The target is a thioredoxin-like fold domain-containing protein from unclassified Gammaproteobacteria, and the binder is a minibinder of 83 residues. Every structure and every outcome here is computed by a model; nothing has been measured in a laboratory.

Target sequence: MHIRFVKKIKADGNPCRKCIEVEQRLKDAGLLSRIDQIVIADETDLQSEGMRLAREYKVETAPFFIVENDAGETMVYTIFLKFLKEVLQPELTQKHHVSS
Starting design: GLSARERLDEFYQRLEEFYDEFSRHMYEGTEEGFERAMRVMEEMERYYQRMKRQFRGQNARNAREAYMFNKRLMMRRLREFLQ

A model of the two together, with the target as the first chain:
Amino acid sequence: MHIRFVKKIKADGNPCRKCIEVEQRLKDAGLLSRIDQIVIADETDLQSEGMRLAREYKVETAPFFIVENDAGETMVYTIFLKFLKEVLQPELTQKHHVSS
Amino acid sequence: GLSARERLDEFYQRLEEFYDEFSRHMYEGTEEGFERAMRVMEEMERYYQRMKRQFRGQNARNAREAYMFNKRLMMRRLREFLQ
């Protein structure tokens, strides 16, 4: 599994506020090390890797996560809590779960 | 109507909107901002209490854990403001 965290630099040169917050939330939870690569989407450079990825996956928001499994399948997450639950916190206890 | 997976995704999206609004108020750095941020956290709790009834099994656990993750981070930031 390979996880890319795509962060935006806005056209005015300032970092995206939501990107700062999501990165801080990852740090506070001890999860930042789970990210394999941070990629920059620089709005002043449409050829920046992050801007190319945003166009490729038709993502209009930032930040977002690109998750590749070992079979080469790619999932894109634009909602942090969905990424958190589906990728970073696997269902480790669910195989023994008792529903009621 | 929405599938169970779509309802959970919508719930995650709404929780992210609560956190974003909370964070914007906290960035004001004022007592008014702090009070507004506390109200956002209270609104998020009321939203969770209403919506949790729509989830069962693993979806209910996922919803609860996502809510608690947000709440814990919000509470940490509120405590830090009061230092």

The starting design meets the target through its first and third helices. The surface they cover has a greasy centre, the target's F80, L81 and L84, ringed by basic residues (R25, K82, K85) and acidic ones (E21, D28, E86). From binder helix 1, L15 and Y12 rest on L81, Q13 touches I79, and Y19 lies against R25. D9 forms a salt bridge with K82, E16 forms one with R25, and R5 pairs with E86. From binder helix 3, F69 fills the greasy centre, E65 pairs with K85, N70 hydrogen-bonds to R25, and R76 pairs with D28. Each trial below is compared with the working design, which at first is this one.

Trial 1 makes the edit D9→Q + Q13→L + R61→L. In the working design, D9 packs against the target's K82 and forms a salt bridge with it, though it also sits near the like-charged E86. Q13 packs on I79, and R61 has no steady contact. If this triple edit is tested, it should come out far behind the working design, which stays unchanged. Q9 still reaches K82, now through a hydrogen bond, and L13 stays on I79. The likeliest reason is the lost negative charge opposite K82, though the three edits are not separated.

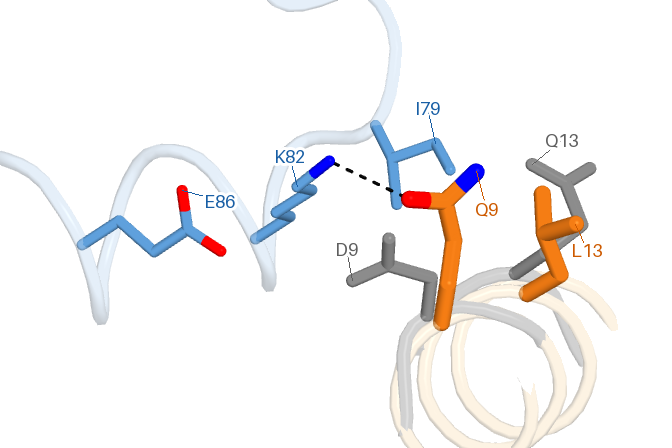
D9→Q and Q13→L near target residues I79, K82 and E86, with the old side chains in gray, the new ones in orange and the target's residues in blue. Only one of the repeated predictions is pictured each time, with dashes for its possible hydrogen bonds; a bond that most other predictions lack is treated as absent in the text.

Trial 2 makes the edit R5→N + D9→Q + E16→Q, replacing three charged side chains with neutral ones. R5 pairs with the target's E86 and D9 with K82. E16 pairs with R25, packs on F80 and L81, and hydrogen-bonds to the backbone of L81. The variant is set against the working design, and its binding is predicted to be greatly inferior, so nothing is carried forward. The model finds no reliable placement for it, which leaves no new contacts to read. Losing three charge pairings at once may explain the drop.

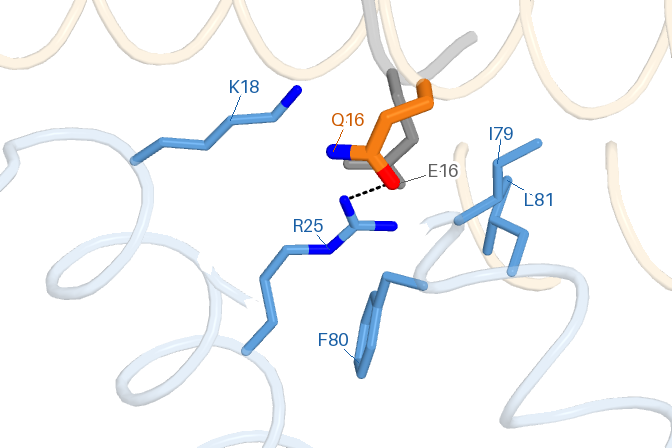
E16→Q beside target residues K18, R25, I79, F80 and L81.

Trial 3 makes the edit Y19→Q + R61→S. Y19 lays its ring against the target's R25; R61 touches nothing steadily. The computed binding call for the pair is a loss, and the working design stands. Q19 makes only faint contact with E21 and R25, while the neighbouring D20 picks up a salt bridge with K18 that does not make up the difference. Since residue 61 has no contact before or after, the loss probably lies in trading a broad aromatic ring for a slimmer polar chain.

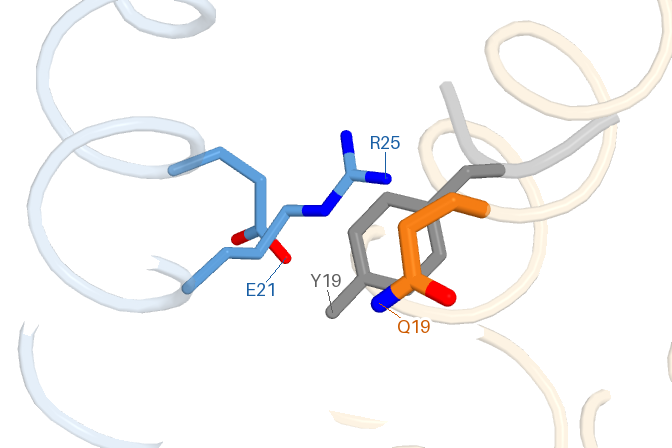
Y19→Q beside target residues E21 and R25.

Trial 4 makes the edit R61→E + N62→L + N70→A, all on binder helix 3. R61 has no steady contact, N62 packs on the target's K85, and N70 hydrogen-bonds to R25. If the triple edit is tested, it should fall far behind the working design, which is kept. The predicted placement is too uncertain to show what the new residues do. One plausible factor is that alanine's side chain cannot replace the hydrogen bond to R25, but the other two edits may matter as much.

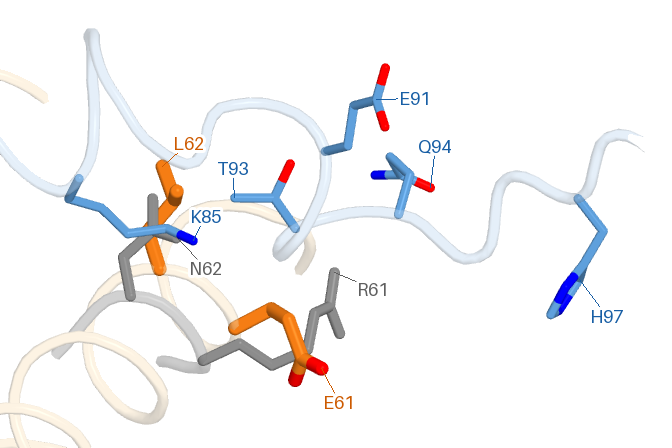
N62→L and R61→E near target residues K85, E91, T93, Q94 and H97.

Trial 5 makes the edit R5→V + D9→G + N62→H. R5 forms a salt bridge with the target's E86, D9 forms one with K82, and N62 packs on K85. Set against the working design, this variant is predicted to bind much less well, and it is dropped. V5 and G9 have no steady contact with the target, and H62 only grazes K85. The loss fits the removal of both salt bridges, since neither valine nor glycine carries a charge.

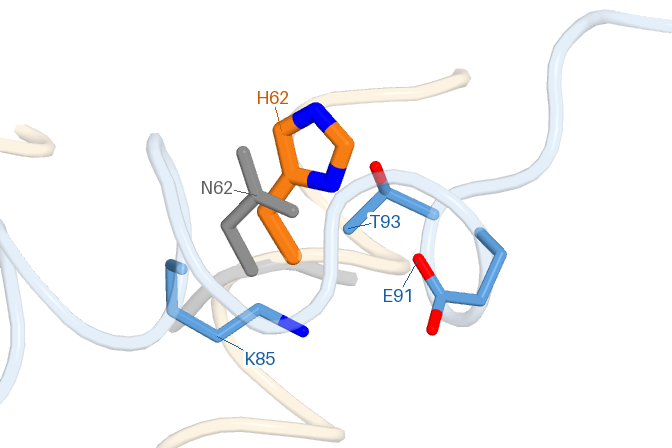
N62→H beside target residues K85, E91 and T93.

Trial 6 makes the edit Q13→L + E16→V + F69→L. Q13 packs on the target's I79. E16 pairs with R25, touches F80 and L81, and hydrogen-bonds to the backbone of L81. F69 packs against A29, F80, L81 and L84. The computed binding call is a heavy loss, and the working design is unchanged. The whole binder shifts on the target: L69 now touches L81, L84, K85 and L92, V16 has only light contact, and Y12 and L73 lose theirs to L81 and R25. Valine can neither pair with R25 nor hydrogen-bond through its side chain, and leucine is smaller than phenylalanine; either change could contribute.

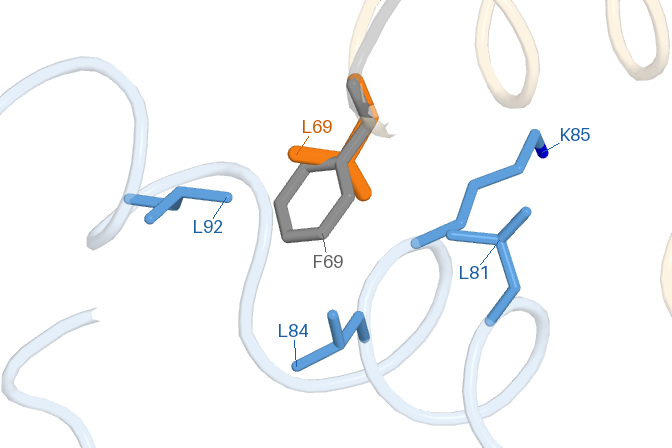
F69→L near target residues L81, L84, K85 and L92, with the old binder laid onto the new pose.

Trial 7 makes the edit E16→V + Y19→F. E16 holds the target's R25 by a salt bridge and the backbone of L81 by a hydrogen bond, and Y19 packs on R25. If the pair is tested, it should come out far behind the working design, which remains in place. No dependable placement emerges, so the contacts cannot say which edit is responsible. The loss of the acid opposite R25 is one reasonable suspect.

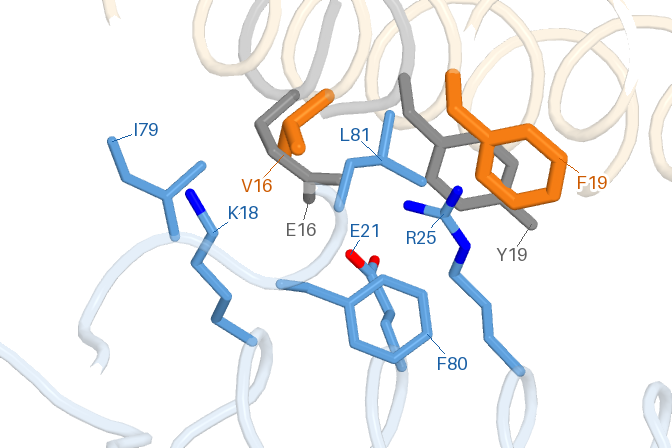
E16→V and Y19→F near target residues K18, E21, R25, I79, F80 and L81.

Trial 8 makes the edit Q58→R + N62→G + F69→R. Q58 has no steady contact, N62 packs on the target's K85, and F69 sits among A29, F80, L81 and L84. Against the working design, binding is predicted to be far inferior, and the edits are set aside. The variant has no trustworthy placement. A charged arginine is a poor substitute for an aromatic ring in greasy surroundings, which probably accounts for part of the loss.

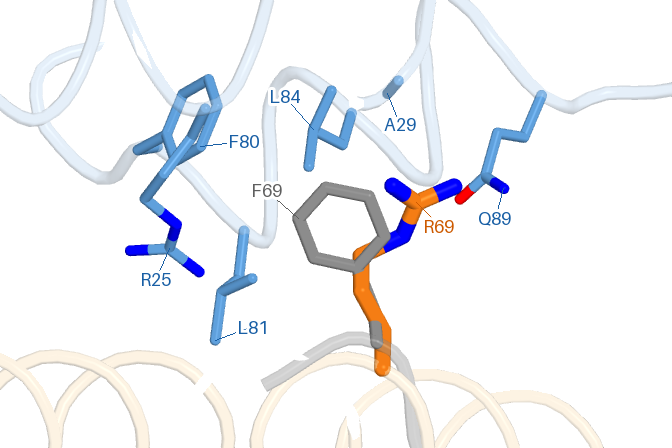
F69→R near target residues R25, A29, F80, L81, L84 and Q89.

Trial 9 makes the edit L15→F + E16→T + L73→A. L15 packs on the target's L81. E16 pairs with R25, packs on F80 and L81, and hydrogen-bonds to the backbone of L81. L73 packs on R25. The computed binding call for the triple edit is a loss, so the working design stays. T16 keeps the hydrogen bond to the backbone of L81 but not the salt bridge, while F15 and A73 make only slight contact. Threonine's lack of charge opposite R25 is a likely contributor, though not an isolated one.

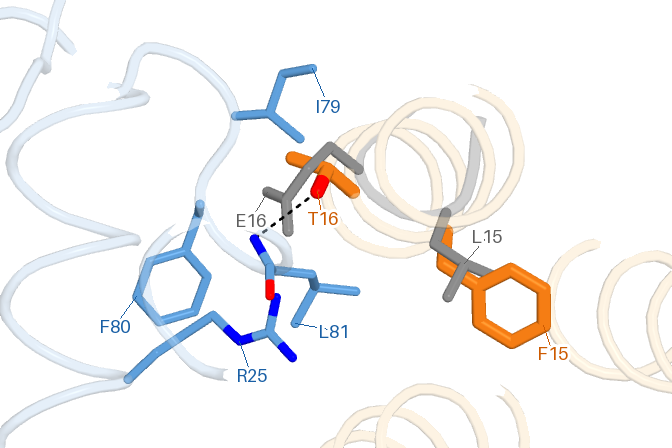
E16→T and L15→F near target residues R25, I79, F80 and L81.

Trial 10 makes the edit E16→D + D20→M + A66→V. E16 has the same contacts as before, D20 sits uncomfortably near the like-charged E21 of the target, and A66 makes marginal contact with L81. If the triple edit is tested, it should come out ahead of the working design, so all three edits are carried forward. D16 keeps its salt bridge with R25 and its packing on L81, M20 packs on K18 and E21, and V66 reaches L81 and K85. N70 loses its hydrogen bond to R25, and F69 exchanges F80 for L92. Relief of the repulsion at E21 and added greasy contact may both help, but the gain belongs to the set.

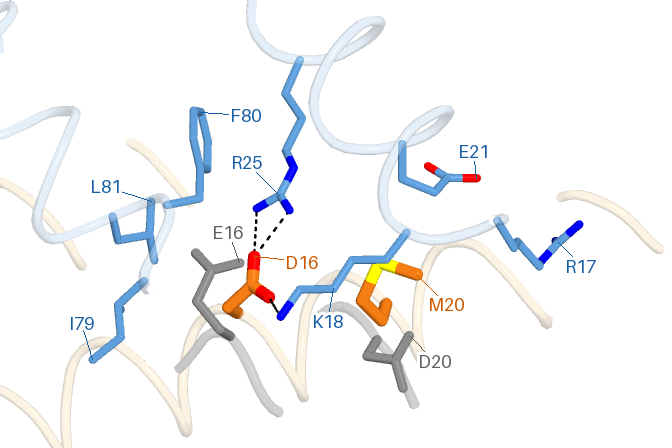
E16→D and D20→M near target residues R17, K18, E21, R25, I79, F80 and L81.

Trial 11 makes the edit Y19→R + N62→D. Y19 packs on the target's R25 and N62 on K85. Set against the working design, the variant is predicted to be inferior, and neither edit is kept. R19 forms a salt bridge with E21 but crowds the like-charged R25, and D62 forms a new salt bridge with K85. Elsewhere, F69 loses L81 and L73 loses R25. Repulsion between the two arginines is a probable cost that the new pairings do not repay.

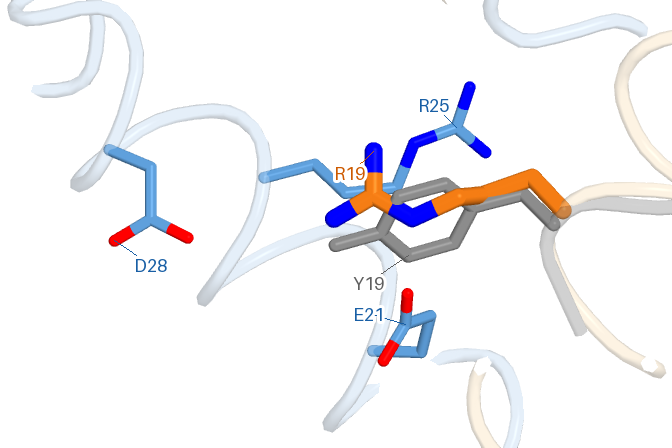
Y19→R near target residues E21, R25 and D28.

Trial 12 makes the edit D9→E + L15→R + R76→A. D9 pairs with the target's K82, L15 packs on L81, and R76 packs on D28 and hydrogen-bonds to its backbone. The computed binding call is a large loss, and the working design is untouched. The model has no firm placement to offer. D9→E preserves the charge, so the more obvious suspects are the charged arginine in place of a greasy leucine facing L81 and the removal of R76's side chain.

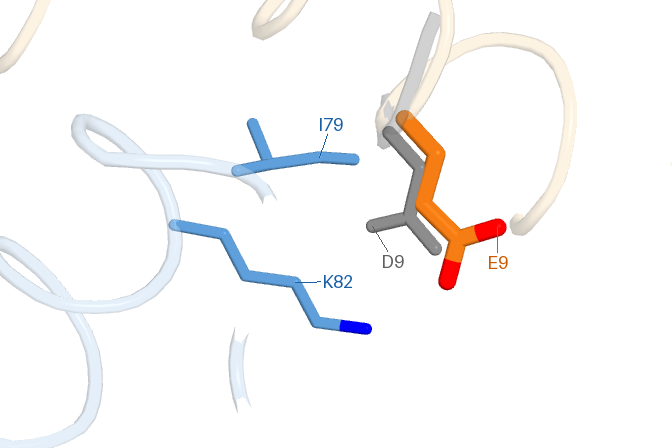
D9→E near target residues I79 and K82, with the variant laid onto the earlier design's pose.

Trial 13 makes the edit Q13→K + R72→L. Q13 packs on the target's I79, and R72 hydrogen-bonds to the backbone of L92. If the pair is tested, it should come out level with the working design, and it is not adopted. K13 still packs on I79, while L72 has no steady contact. The hydrogen bond from R72 therefore seems to contribute little, unless K13 offsets its loss.

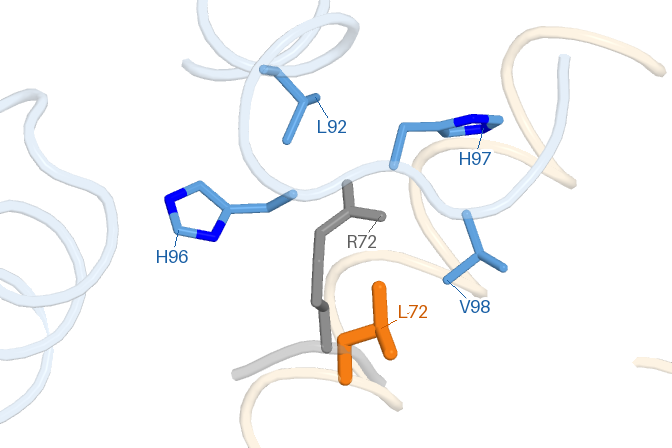
R72→L near target residues L92, H96, H97 and V98.

Trial 14 makes the edit Y19→F + L73→T. Both old residues pack on the target's R25. Set against the working design, the variant is predicted to be superior, and both edits are carried forward. F19 packs on E21 as well as R25, while T73 has only a light touch on R25. N70 regains its hydrogen bond to R25, R77 pairs with D28, and D16 gives up its salt bridge with R25 but packs on F80. Phenylalanine keeps the aromatic ring without the hydroxyl, which seems to suit this spot, though the share owed to L73→T is unknown.

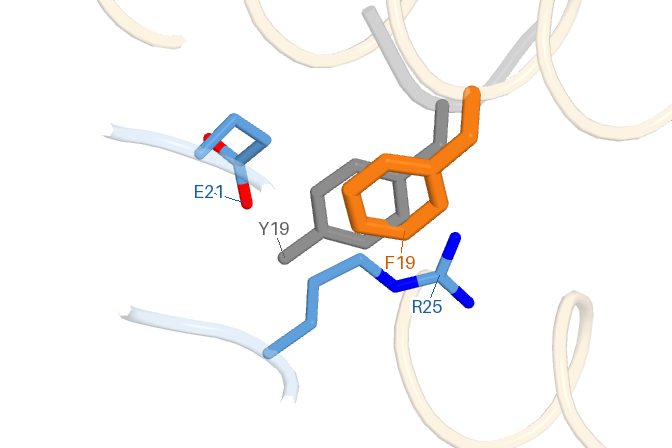
Y19→F beside target residues E21 and R25.

Trial 15 makes the edit D16→Q + E65→D + N70→D. D16 packs on the target's F80 and L81 and hydrogen-bonds to their backbone. E65 pairs with K85 and packs on L92, and N70 hydrogen-bonds to R25. The computed binding call is a loss, and the working design stands. Q16 keeps only its packing on F80. D65 still pairs with K85 but no longer reaches L92, as fits its shorter chain. D70 gains a salt bridge with R25, which does not rescue the set.

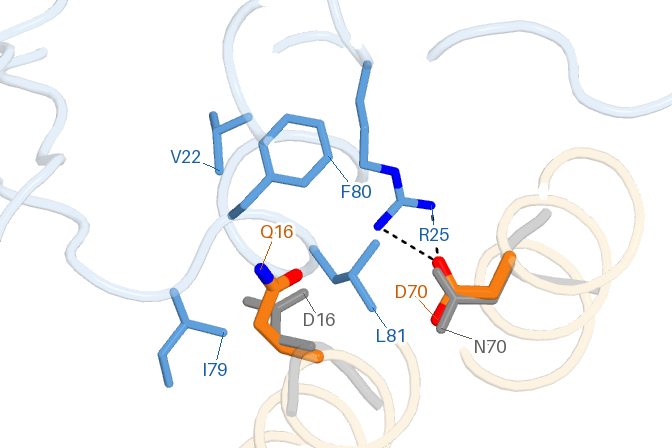
D16→Q and N70→D near target residues V22, R25, I79, F80 and L81.

Trial 16 makes the edit R24→E + Q54→F + N70→T. R24 and Q54 have no steady contact, and N70 hydrogen-bonds to the target's R25. If the triple edit is tested, it should finish level with the working design, which is retained. E24 forms a salt bridge with R17, T70 only skims R25 and L81, and F54 stays clear of the target. D16 also pairs with R25 again. The new charge pairings may balance the weaker contact at residue 70.

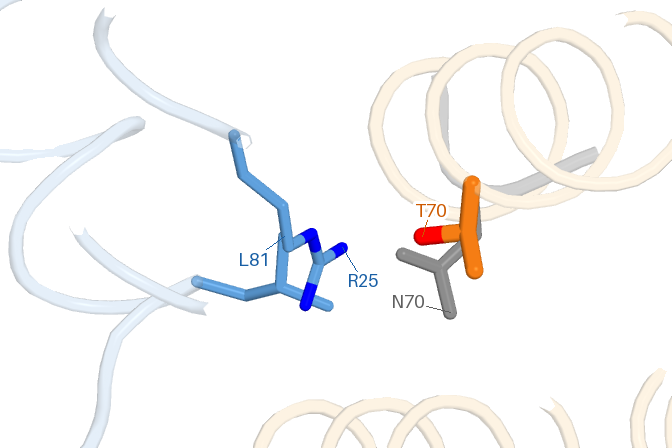
N70→T beside target residues R25 and L81.

Trial 17 makes the edit R24→E + Y27→A + E43→R. Y27 packs on the target's R17; R24 and E43 have no steady contact. Set against the working design, the variant's binding is predicted to be indistinguishable, and no edit is adopted. E24 makes slight contact with R17, and A27 and R43 make none that lasts. The packing of Y27 on R17 thus appears to add little.

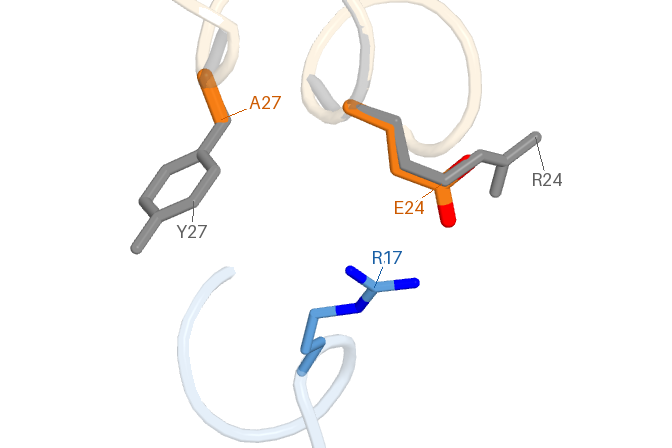
R24→E and Y27→A beside target residue R17.

The overall best is therefore the design from trial 14, which carries E16→D, D20→M, A66→V, Y19→F and L73→T and is predicted to bind better than the starting design.

Final design: GLSARERLDEFYQRLDEFFMEFSRHMYEGTEEGFERAMRVMEEMERYYQRMKRQFRGQNARNAREVYMFNKRTMMRRLREFLQ

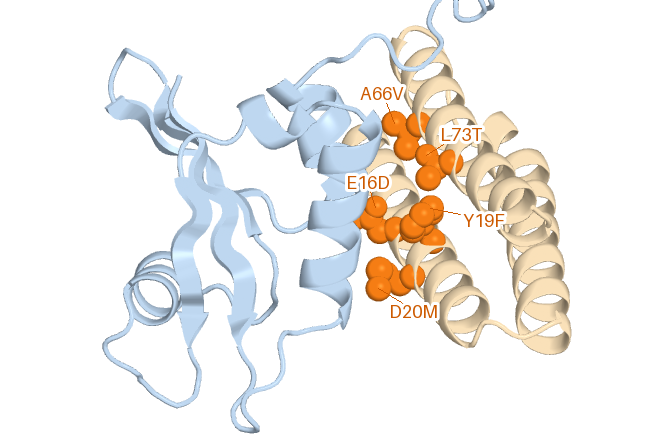
The whole final complex, with the target in pale blue, the binder in pale orange and the side chains that differ from the start as orange spheres.

What this target wants, as far as the predictions go, is a greasy core with well-placed charges around it. Most edits were tested in company, so these lessons are leanings. At the core, the predictions favor phenylalanine at binder position 69, against the target's L81 and L84; leucine and arginine there both appear only in heavily losing sets. Leucine at 15, facing L81, is likewise best left alone, and valine at 66 belongs to a winning set.

Around the core, charge matters. Position 16 favors a short acid, aspartate, near R25 and the backbone of F80 and L81; glutamine, valine and threonine occur there only in losing sets. Aspartate at 9, opposite K82, is worth keeping, since every set that changes it loses heavily, even the one with glutamate. R5 opposite E86, E65 opposite K85 and R76 opposite D28 also look worth keeping, on thinner evidence.

Position 19 favors an aromatic ring against R25. Phenylalanine appears in a winning pair, and its earlier loss came alongside E16→V; glutamine and arginine fare worse. At 20, methionine avoids placing an acid beside E21.

The predictions are more tolerant at 13, 24, 27 and 72, and threonine at 70 is accepted in one neutral set. The things to avoid are neutral replacements for the acids facing R25 and K82, a positive charge pressed against R25 or into the greasy centre, and trust in a new salt bridge by itself: several losing variants gained one.